User: The target is a nucleotidyltransferase domain-containing protein from Rubrivirga.

Target sequence: MSTHADPAEDPLVRPLVAQIVAEFDPLRVVLFGSRAAGTARPDSDVDLLVVMPDGTPRRRAMVEIGARLPRPGVGIDLLVTTPAVLAQHGDNPGLVYREILRTGRTLYDAKAAPLLARAVL

Starting nanobody, numbered sequentially along its chain: DVQLVESGGGLVQAGGSLRVSCAASGRTSSISAMGWFRQAPGKEREFVAAIDWDFGVTYYADSVKGRFTISRDSAKNTVYLQMNSLKPEDTAVYYCAAQRVSGGGNIDSQEAYNYWGQGTQVTVSS

Folding the sequences together gives this model.
């Protein structure tokens, strides 16, 4: 593995993102918190924001995704949002989503990664 | 790859308005955010504004909040910066920048941006 690990290659993070993508078809997965900032300890939580399509019941999606994730030996902090919530409330400085999108690391984006990979193959 | 071309710079009186544009071409599907940075003579380049490409969430430096508005036209792969109530301290070269999906992070940090335009001069006279 790399000497200065990319969060996308982190063995605690990568399987979580892969499972979310495979099973739930999110629009975007964003790593936030200490692991995105590069200040994480080995036992730090994995903090993920999952952007699901409009119409997704966010609280139910959060429970369902959390129930499906493998247990990596650290805590998982999972938040779910949608484009409509982000468009309407994303500029509100009192809401966590704005800061997550400002400083977080995007680990998956449906618009770019799988379409580009499929187009090349 | 991605090429960024700024336009719309110029000379304007203090209190006036100006709109700059940035058109992206190439592999634009790989862009997750676009933004504007500026550099005045003898100063370091600083963040001005950014917009998340897919969801339209906007971010502004404190010095421009309420005066500048960033917007996008995703059909044209173009971002706009509307600058109102301009002040002499807004004089700078304005650079368009784009953040790649896999590179993400600090939307207000120039180190998080992968693609840069050549810049357009904005001069605000007193």
């Amino acid at each position: 593995m790399s000497t200065h690990a990319d969060p996308a290659e982190d063995p605690l993070v990568r399987p979580l993102v892969a499972q979310i993508v495979a099973e739930f078809d999110p629009l975007r997965v964003v790593l936030f918190g200490s692991r995105a900032a590069g200040t994480a300890r080995p036992d730090s939580d994995v903090d993920l924001l999952v952007v699901m399509p409009d119409g997704t019941p966010r609280r139910r999606a959060m429970v369902e995704i959390g129930a499906r994730l493998p247990r990596p030996g650290v805590g998982i902090d999972l938040l779910v949002t949608t484009p409509a919530v982000l468009a309407q409330h994303g500029d509100n400085p009192g809401l966590v989503y704005r800061e997550i999108l400002r400083t977080g690391r995007t680990l998956y984006d449906a618009k770019a990664a799988p379409l580009l990979a499929r187009a090349v193959l | 790859d991605v090429q960024l071309v700024e336009s719309g710079g110029g000379l304007v009186q203090a209190g006036g308005s100006l709109r700059v544009s940035c058109a992206a071409s190439g592999r634009t599907s790989s862009i997750s955010a676009m933004g504007w940075f500026r550099q005045a003579p003898g100063k370091e380049r600083e963040f001005v504004a950014a917009i998340d490409w897919d969801f339209g969430v906007t971010y502004y430096a404190d010095s421009v909040k309420g005066r500048f508005t960033i917007s996008r036209d995703s059909a044209k792969n173009t971002v706009y910066l509307q600058m109102n109530s301009l002040k002499p301290e807004d004089t700078a070269v304005y650079y368009c920048a784009a953040q790649r999906v896999s590179g993400g992070g600090n939307i207000d940090s120039q180190e998080a941006y992968n693609y840069w335009g050549q810049g357009t001069q904005v001069t605000v006279s007193s």

Advisor: All structures and binding changes here are predictions, not measurements.

User: How does binding shift, if at all, on mutating the binder's aspartate 108 to glutamate?

Advisor: It isn't predicted to shift. Either side chain at this CDR3 position lies against the target's Arg102 and forms a salt bridge with it, so the extra length seems to add nothing. The starting design stays.

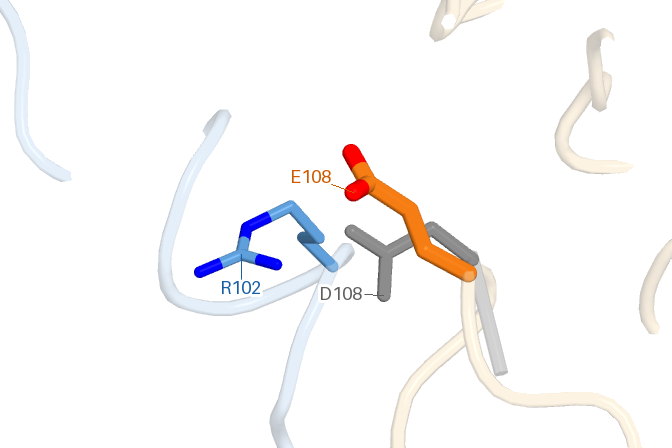
Aspartate 108 to glutamate beside target Arg102, with the old side chain gray, the new one orange and the target blue. Dashes in these pictures mark polar contacts in a single prediction; the text counts only contacts that most of the models share.

User: Does a design with tyrosine 59 to asparagine and glycine 105 to arginine keep, gain or lose binding?

Advisor: It is expected to lose a great deal. In CDR2, Tyr59 rested on target Arg98 and Arg102 and hydrogen-bonded to Arg98's backbone, while CDR3's Gly105 shared a backbone hydrogen bond with target Gly104. The mutant cannot be placed reliably, and either mutation could be responsible.

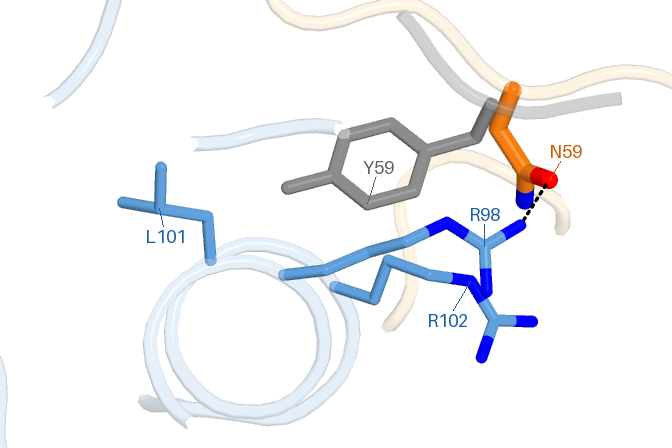
Tyrosine 59 to asparagine, with target Arg98, Leu101 and Arg102.

User: Predict the consequence of valine 57 to lysine plus glycine 105 to leucine for target engagement.

Advisor: Much weaker engagement is predicted, with no dependable binding mode. CDR2's Val57 sat against target Leu86, Gly90 and Leu101, a largely nonpolar patch that may reject lysine's charge. Leucine could also crowd the backbone bond to target Gly104.

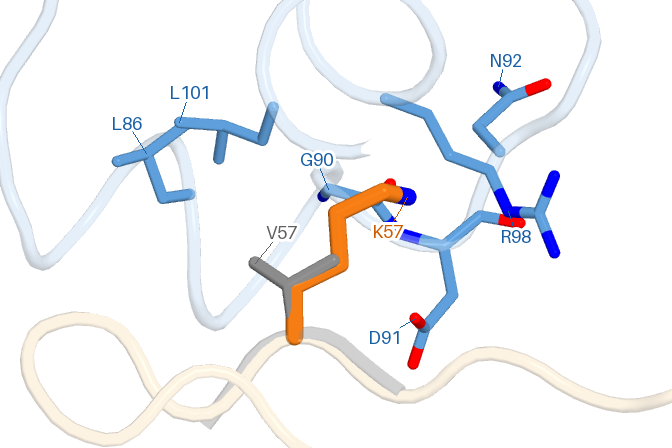
Valine 57 to lysine, overlaid on the earlier pose, with target Leu86, Gly90 and Leu101.

User: Rate valine 57 to alanine: helps, hurts, or neutral?

Advisor: It hurts predicted binding, and the binder's placement becomes uncertain. Alanine's lone methyl group probably covers too little of the patch around target Leu86 and Leu101.

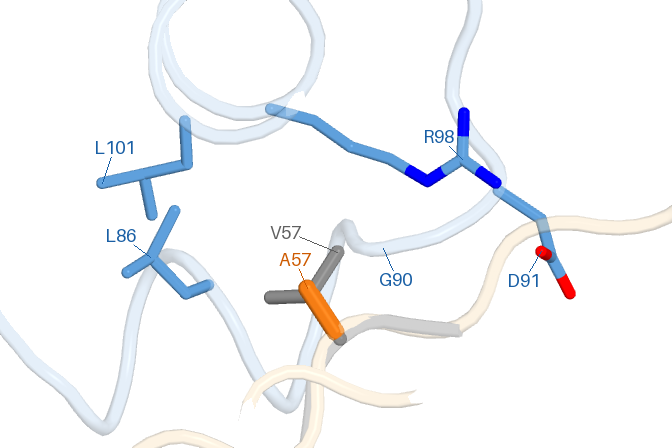
Valine 57 to alanine, with target Leu86, Gly90 and Leu101.

User: Does binding shift with serine 29 to threonine and aspartate 108 to asparagine?

Advisor: Essentially no shift is predicted. CDR1's residue 29 only grazes the target near Lys111 either way. The binder's Asn108 loses the salt bridge but still leans on target Arg102, suggesting that this charge pair is dispensable.

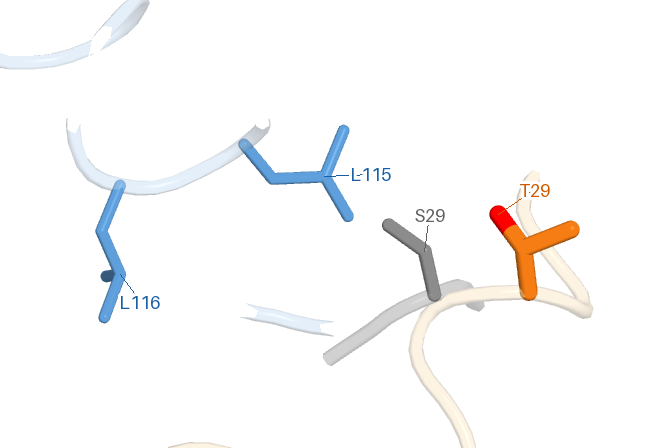
Serine 29 to threonine, with target Leu115 and Leu116.

User: Is glycine 103 to tryptophan expected to keep, gain or lose binding?

Advisor: It is expected to keep it. CDR3's Gly103 only brushed target Arg105, and tryptophan finds no lasting partner, so its large ring apparently goes unused.

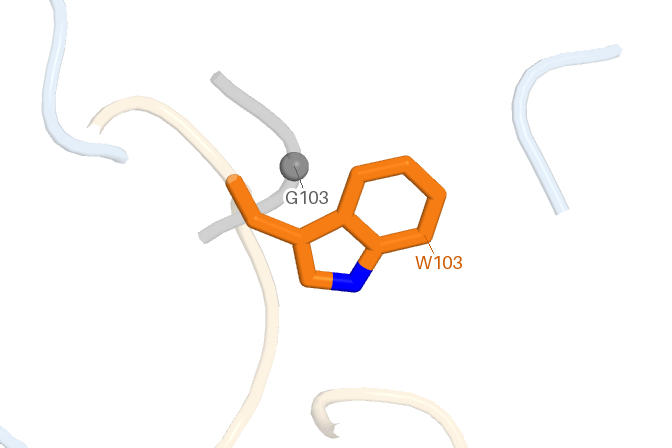
Glycine 103 to tryptophan, with no target residue close enough to draw.

User: What happens to engagement with phenylalanine 55 to asparagine and valine 101 to glutamine?

Advisor: It is predicted to weaken sharply, leaving no trustworthy pose. CDR2's Phe55 nestled among target Leu27, Arg28, Val51, Pro83 and Leu86, and CDR3's Val101 met target Asp109 and Ala112. Polar amides plausibly replace that packing poorly, though the two effects cannot be separated.

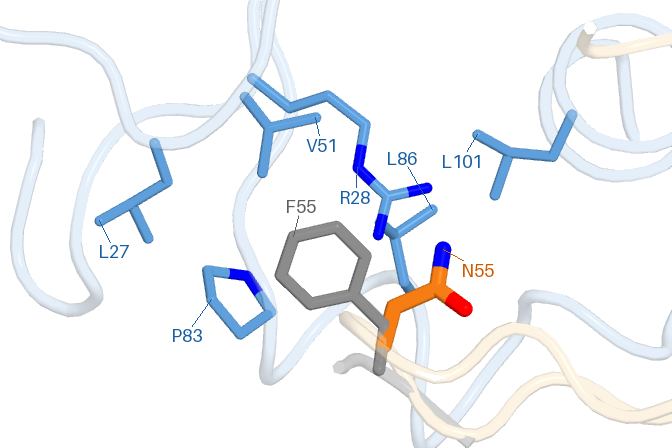
Phenylalanine 55 to asparagine, overlaid on the earlier pose, with target Arg28, Pro83 and Leu86.

User: Does glycine 105 to serine help, hurt, or neither?

Advisor: It is computed to be neutral. Serine still hydrogen-bonds to the backbone of target Gly104, so there seems to be room for a small side chain.

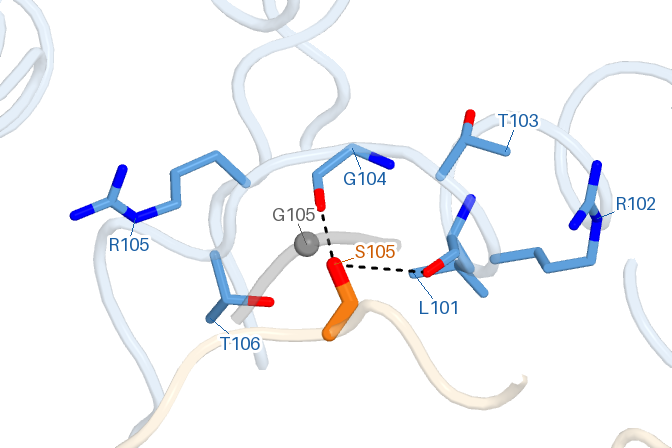
Glycine 105 to serine, with target Leu101 through Thr106.

User: How does binding respond to phenylalanine 55 to isoleucine with isoleucine 107 to glutamine?

Advisor: Predicted binding shifts downward, with no clear pose. Isoleucine is hydrophobic but may fit the pocket by target Pro83 and Leu86 less well than a flat ring. Glutamine could also be to blame, since CDR3's Ile107 held target Arg102 through both packing and a backbone hydrogen bond.

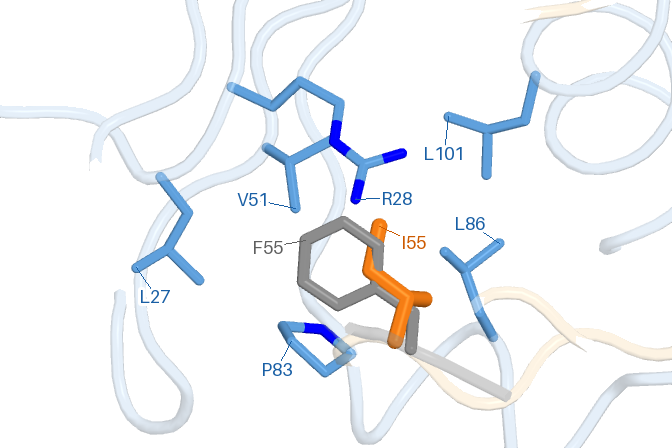
Phenylalanine 55 to isoleucine, with target Arg28, Pro83 and Leu86.

User: Would aspartate 52 to asparagine keep, gain or lose binding?

Advisor: It is predicted to keep it. This CDR2 residue gives up its salt bridge to target Arg28, and the binder's Phe55 leaves target Val51. A new hydrogen bond from the binder's Thr58 backbone to target Arg98 may compensate.

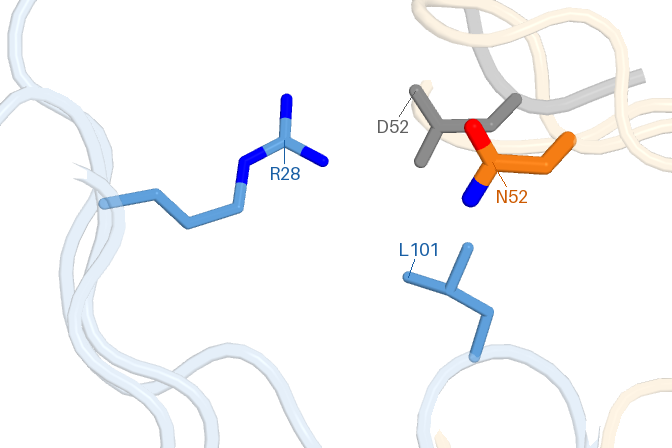
Aspartate 52 to asparagine, with target Arg28 and Leu101.

User: Predict how asparagine 106 to proline affects engagement.

Advisor: Weaker engagement is expected, without a reliable pose. CDR3's Asn106 only skimmed target Arg102, Thr103 and Gly104, so its contacts explain little. Both its neighbors make backbone hydrogen bonds to the target, however, and proline's rigid ring may distort that stretch.

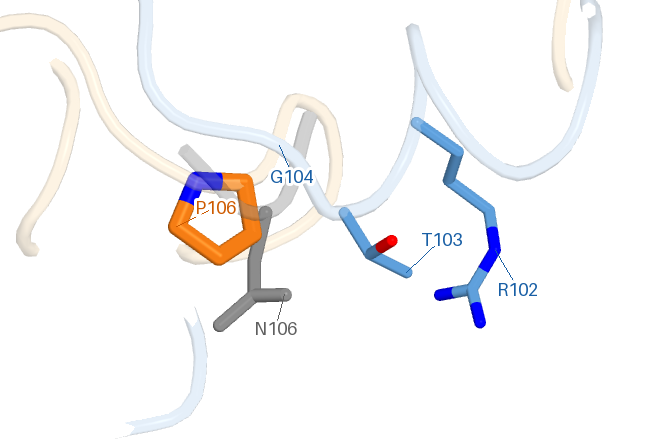
Asparagine 106 to proline, with target Arg102, Thr103 and Gly104.

User: How would you rate glycine 105 to leucine together with aspartate 108 to proline?

Advisor: The pair hurts modelled binding, and no convincing complex emerges. The original residues bonded to target Gly104 and Arg102, respectively. Leucine's bulk, proline's stiffness or both may pull CDR3 out of line.

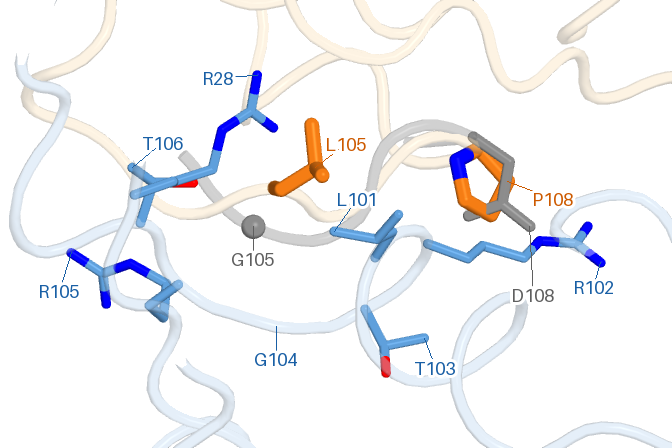
Glycine 105 to leucine and aspartate 108 to proline, overlaid on the earlier pose, with target Arg102 and Gly104.

User: Is there any shift in binding with serine 102 to glycine?

Advisor: Predicted binding shifts upward. CDR3's Ser102 hardly reached target Arg105, whereas glycine makes a backbone-to-backbone hydrogen bond with Thr106 in a target strand. Glycine's flexibility probably lets the loop settle there, although the binder's Tyr59 stops packing against target Arg98. This replaces the starting sequence as the best design so far.

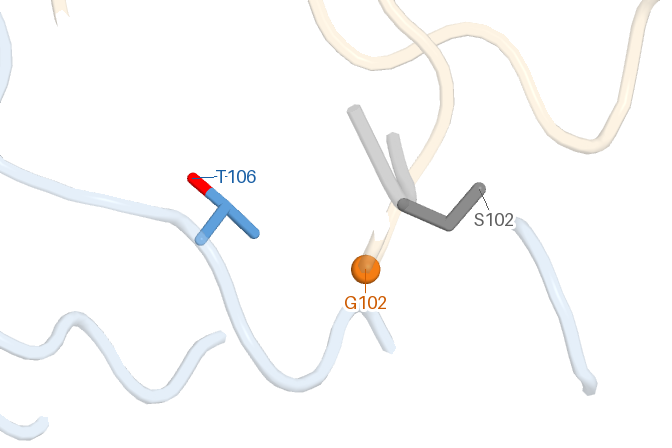
Serine 102 to glycine, with target Thr106.

User: Building on that design, does serine 29 to tryptophan keep, gain or lose binding?

Advisor: It is expected to lose binding. Serine lightly touched target Lys111 and Ala112, while tryptophan lies against target Leu115. That added contact doesn't explain the loss, and serine stays.

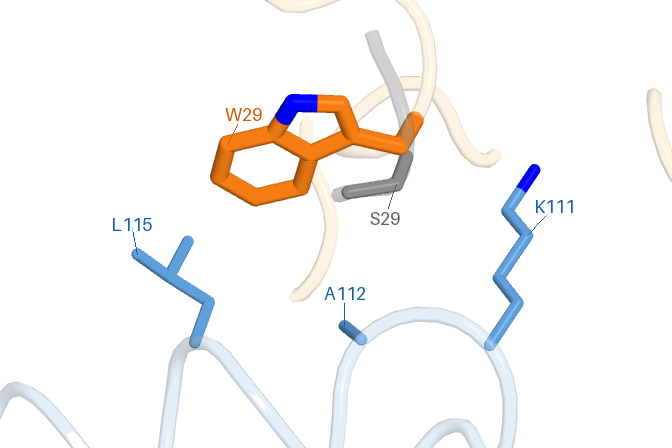
Serine 29 to tryptophan, with target Lys111, Ala112 and Leu115.

User: What do serine 32 to aspartate and asparagine 106 to histidine mean for engagement?

Advisor: Far weaker predicted engagement, with no credible pose. Both original residues made only glancing contacts, CDR1's Ser32 with target Arg28 and Asp109, and Asn106 with target Arg102 through Gly104. The new aspartate might repel target Asp109, or histidine might crowd CDR3.

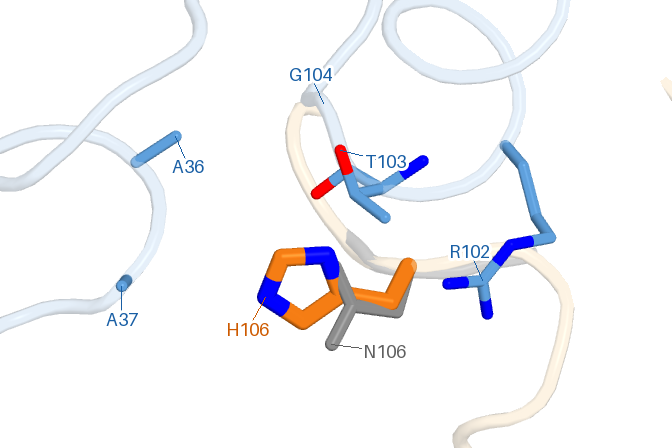
Asparagine 106 to histidine, overlaid on the earlier pose, with target Arg102, Thr103 and Gly104.

User: Rate phenylalanine 55 to histidine plus glycine 104 to aspartate: helps, hurts, or neutral?

Advisor: It hurts predicted binding badly, and the pose is unresolved. Histidine's smaller, more polar ring may suit the pocket by target Pro83 and Leu86 poorly. The binder's Gly104 scarcely met target Arg105, but replacing it could restrict CDR3's shape.

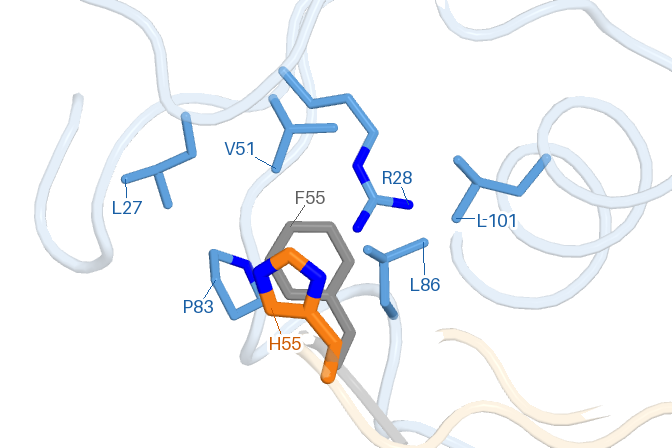
Phenylalanine 55 to histidine, overlaid on the earlier pose, with target Arg28, Pro83 and Leu86.

User: Which way, if either, does tyrosine 59 to tryptophan shift binding?

Advisor: Upward, according to the prediction. Tyrosine's hydrogen bond to the backbone of target Arg98 goes, but tryptophan covers Leu101 as well as Arg102 on that helix. Its broader ring apparently more than repays the lost bond. The best design so far now carries Trp59 and Gly102.

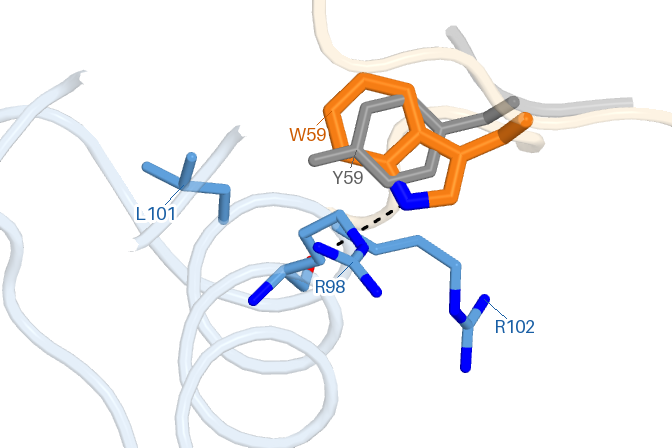
Tyrosine 59 to tryptophan, with target Arg98, Leu101 and Arg102.

User: Would adding serine 32 to proline and phenylalanine 55 to tyrosine keep, gain or lose binding?

Advisor: The design is expected to gain binding. Ser32 only grazed target Arg28, whereas Pro32 rests on target Thr106. Tyr55 keeps a ring against target Arg28, Pro83 and Leu86 but lets go of Leu27 and Val51.

Elsewhere in the binder, Ser30 gains target Ala112, Val57 trades target Arg98 for Gly90 and Leu101, and Val101 leaves target Asp109 and Ala112. Neither mutation can be credited alone, and both are kept.

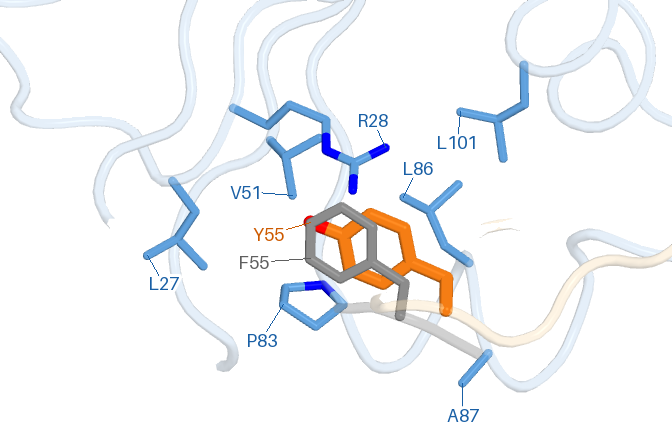
Phenylalanine 55 to tyrosine, with target Arg28, Pro83 and Leu86.

User: Which design is best overall?

Advisor: The one combining serine 32 to proline, phenylalanine 55 to tyrosine, tyrosine 59 to tryptophan and serine 102 to glycine. Its predicted binding is far better than the starting design's, and its interface is modelled with confidence.

Final sequence: DVQLVESGGGLVQAGGSLRVSCAASGRTSSIPAMGWFRQAPGKEREFVAAIDWDYGVTWYADSVKGRFTISRDSAKNTVYLQMNSLKPEDTAVYYCAAQRVGGGGNIDSQEAYNYWGQGTQVTVSS

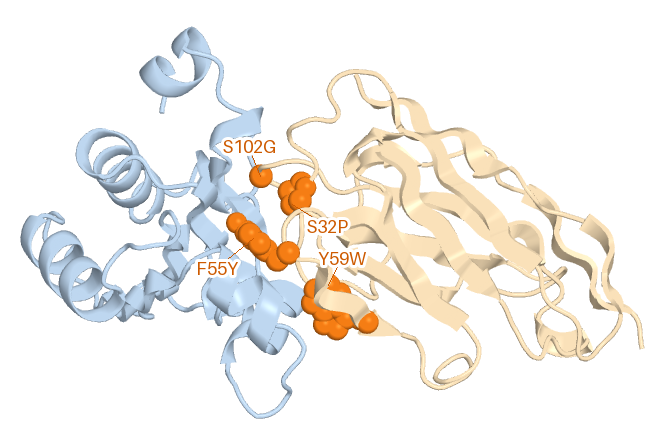
The whole final complex, with the target pale blue, the binder pale orange and side chains that differ from the start as orange spheres.

User: What does this target want from a binder?

Advisor: The predictions favor hydrophobic packing from CDR2: phenylalanine or tyrosine at 55 against target Arg28, Pro83 and Leu86, valine at 57 beside target Leu101, and tryptophan at 59 across target Arg98, Leu101 and Arg102. The binder's Asp54 forms salt bridges with target Arg28 and Lys111, though its importance is untested. The charge at either binder position 52 or 108 appears expendable.

In CDR3, they favor backbone pairing: glycine at 102 with target Thr106, glycine or serine at 105 facing target Gly104, and Ile107 with target Arg102. In CDR1, proline at 32 adds packing and is favored alongside Tyr55.

They disfavor alanine at binder position 57, proline at 106 and tryptophan at 29. Smaller side chains at 55 or 59, lysine at 57, aspartate at 32 and bulk at 105 also look risky, although that evidence comes only from paired mutations.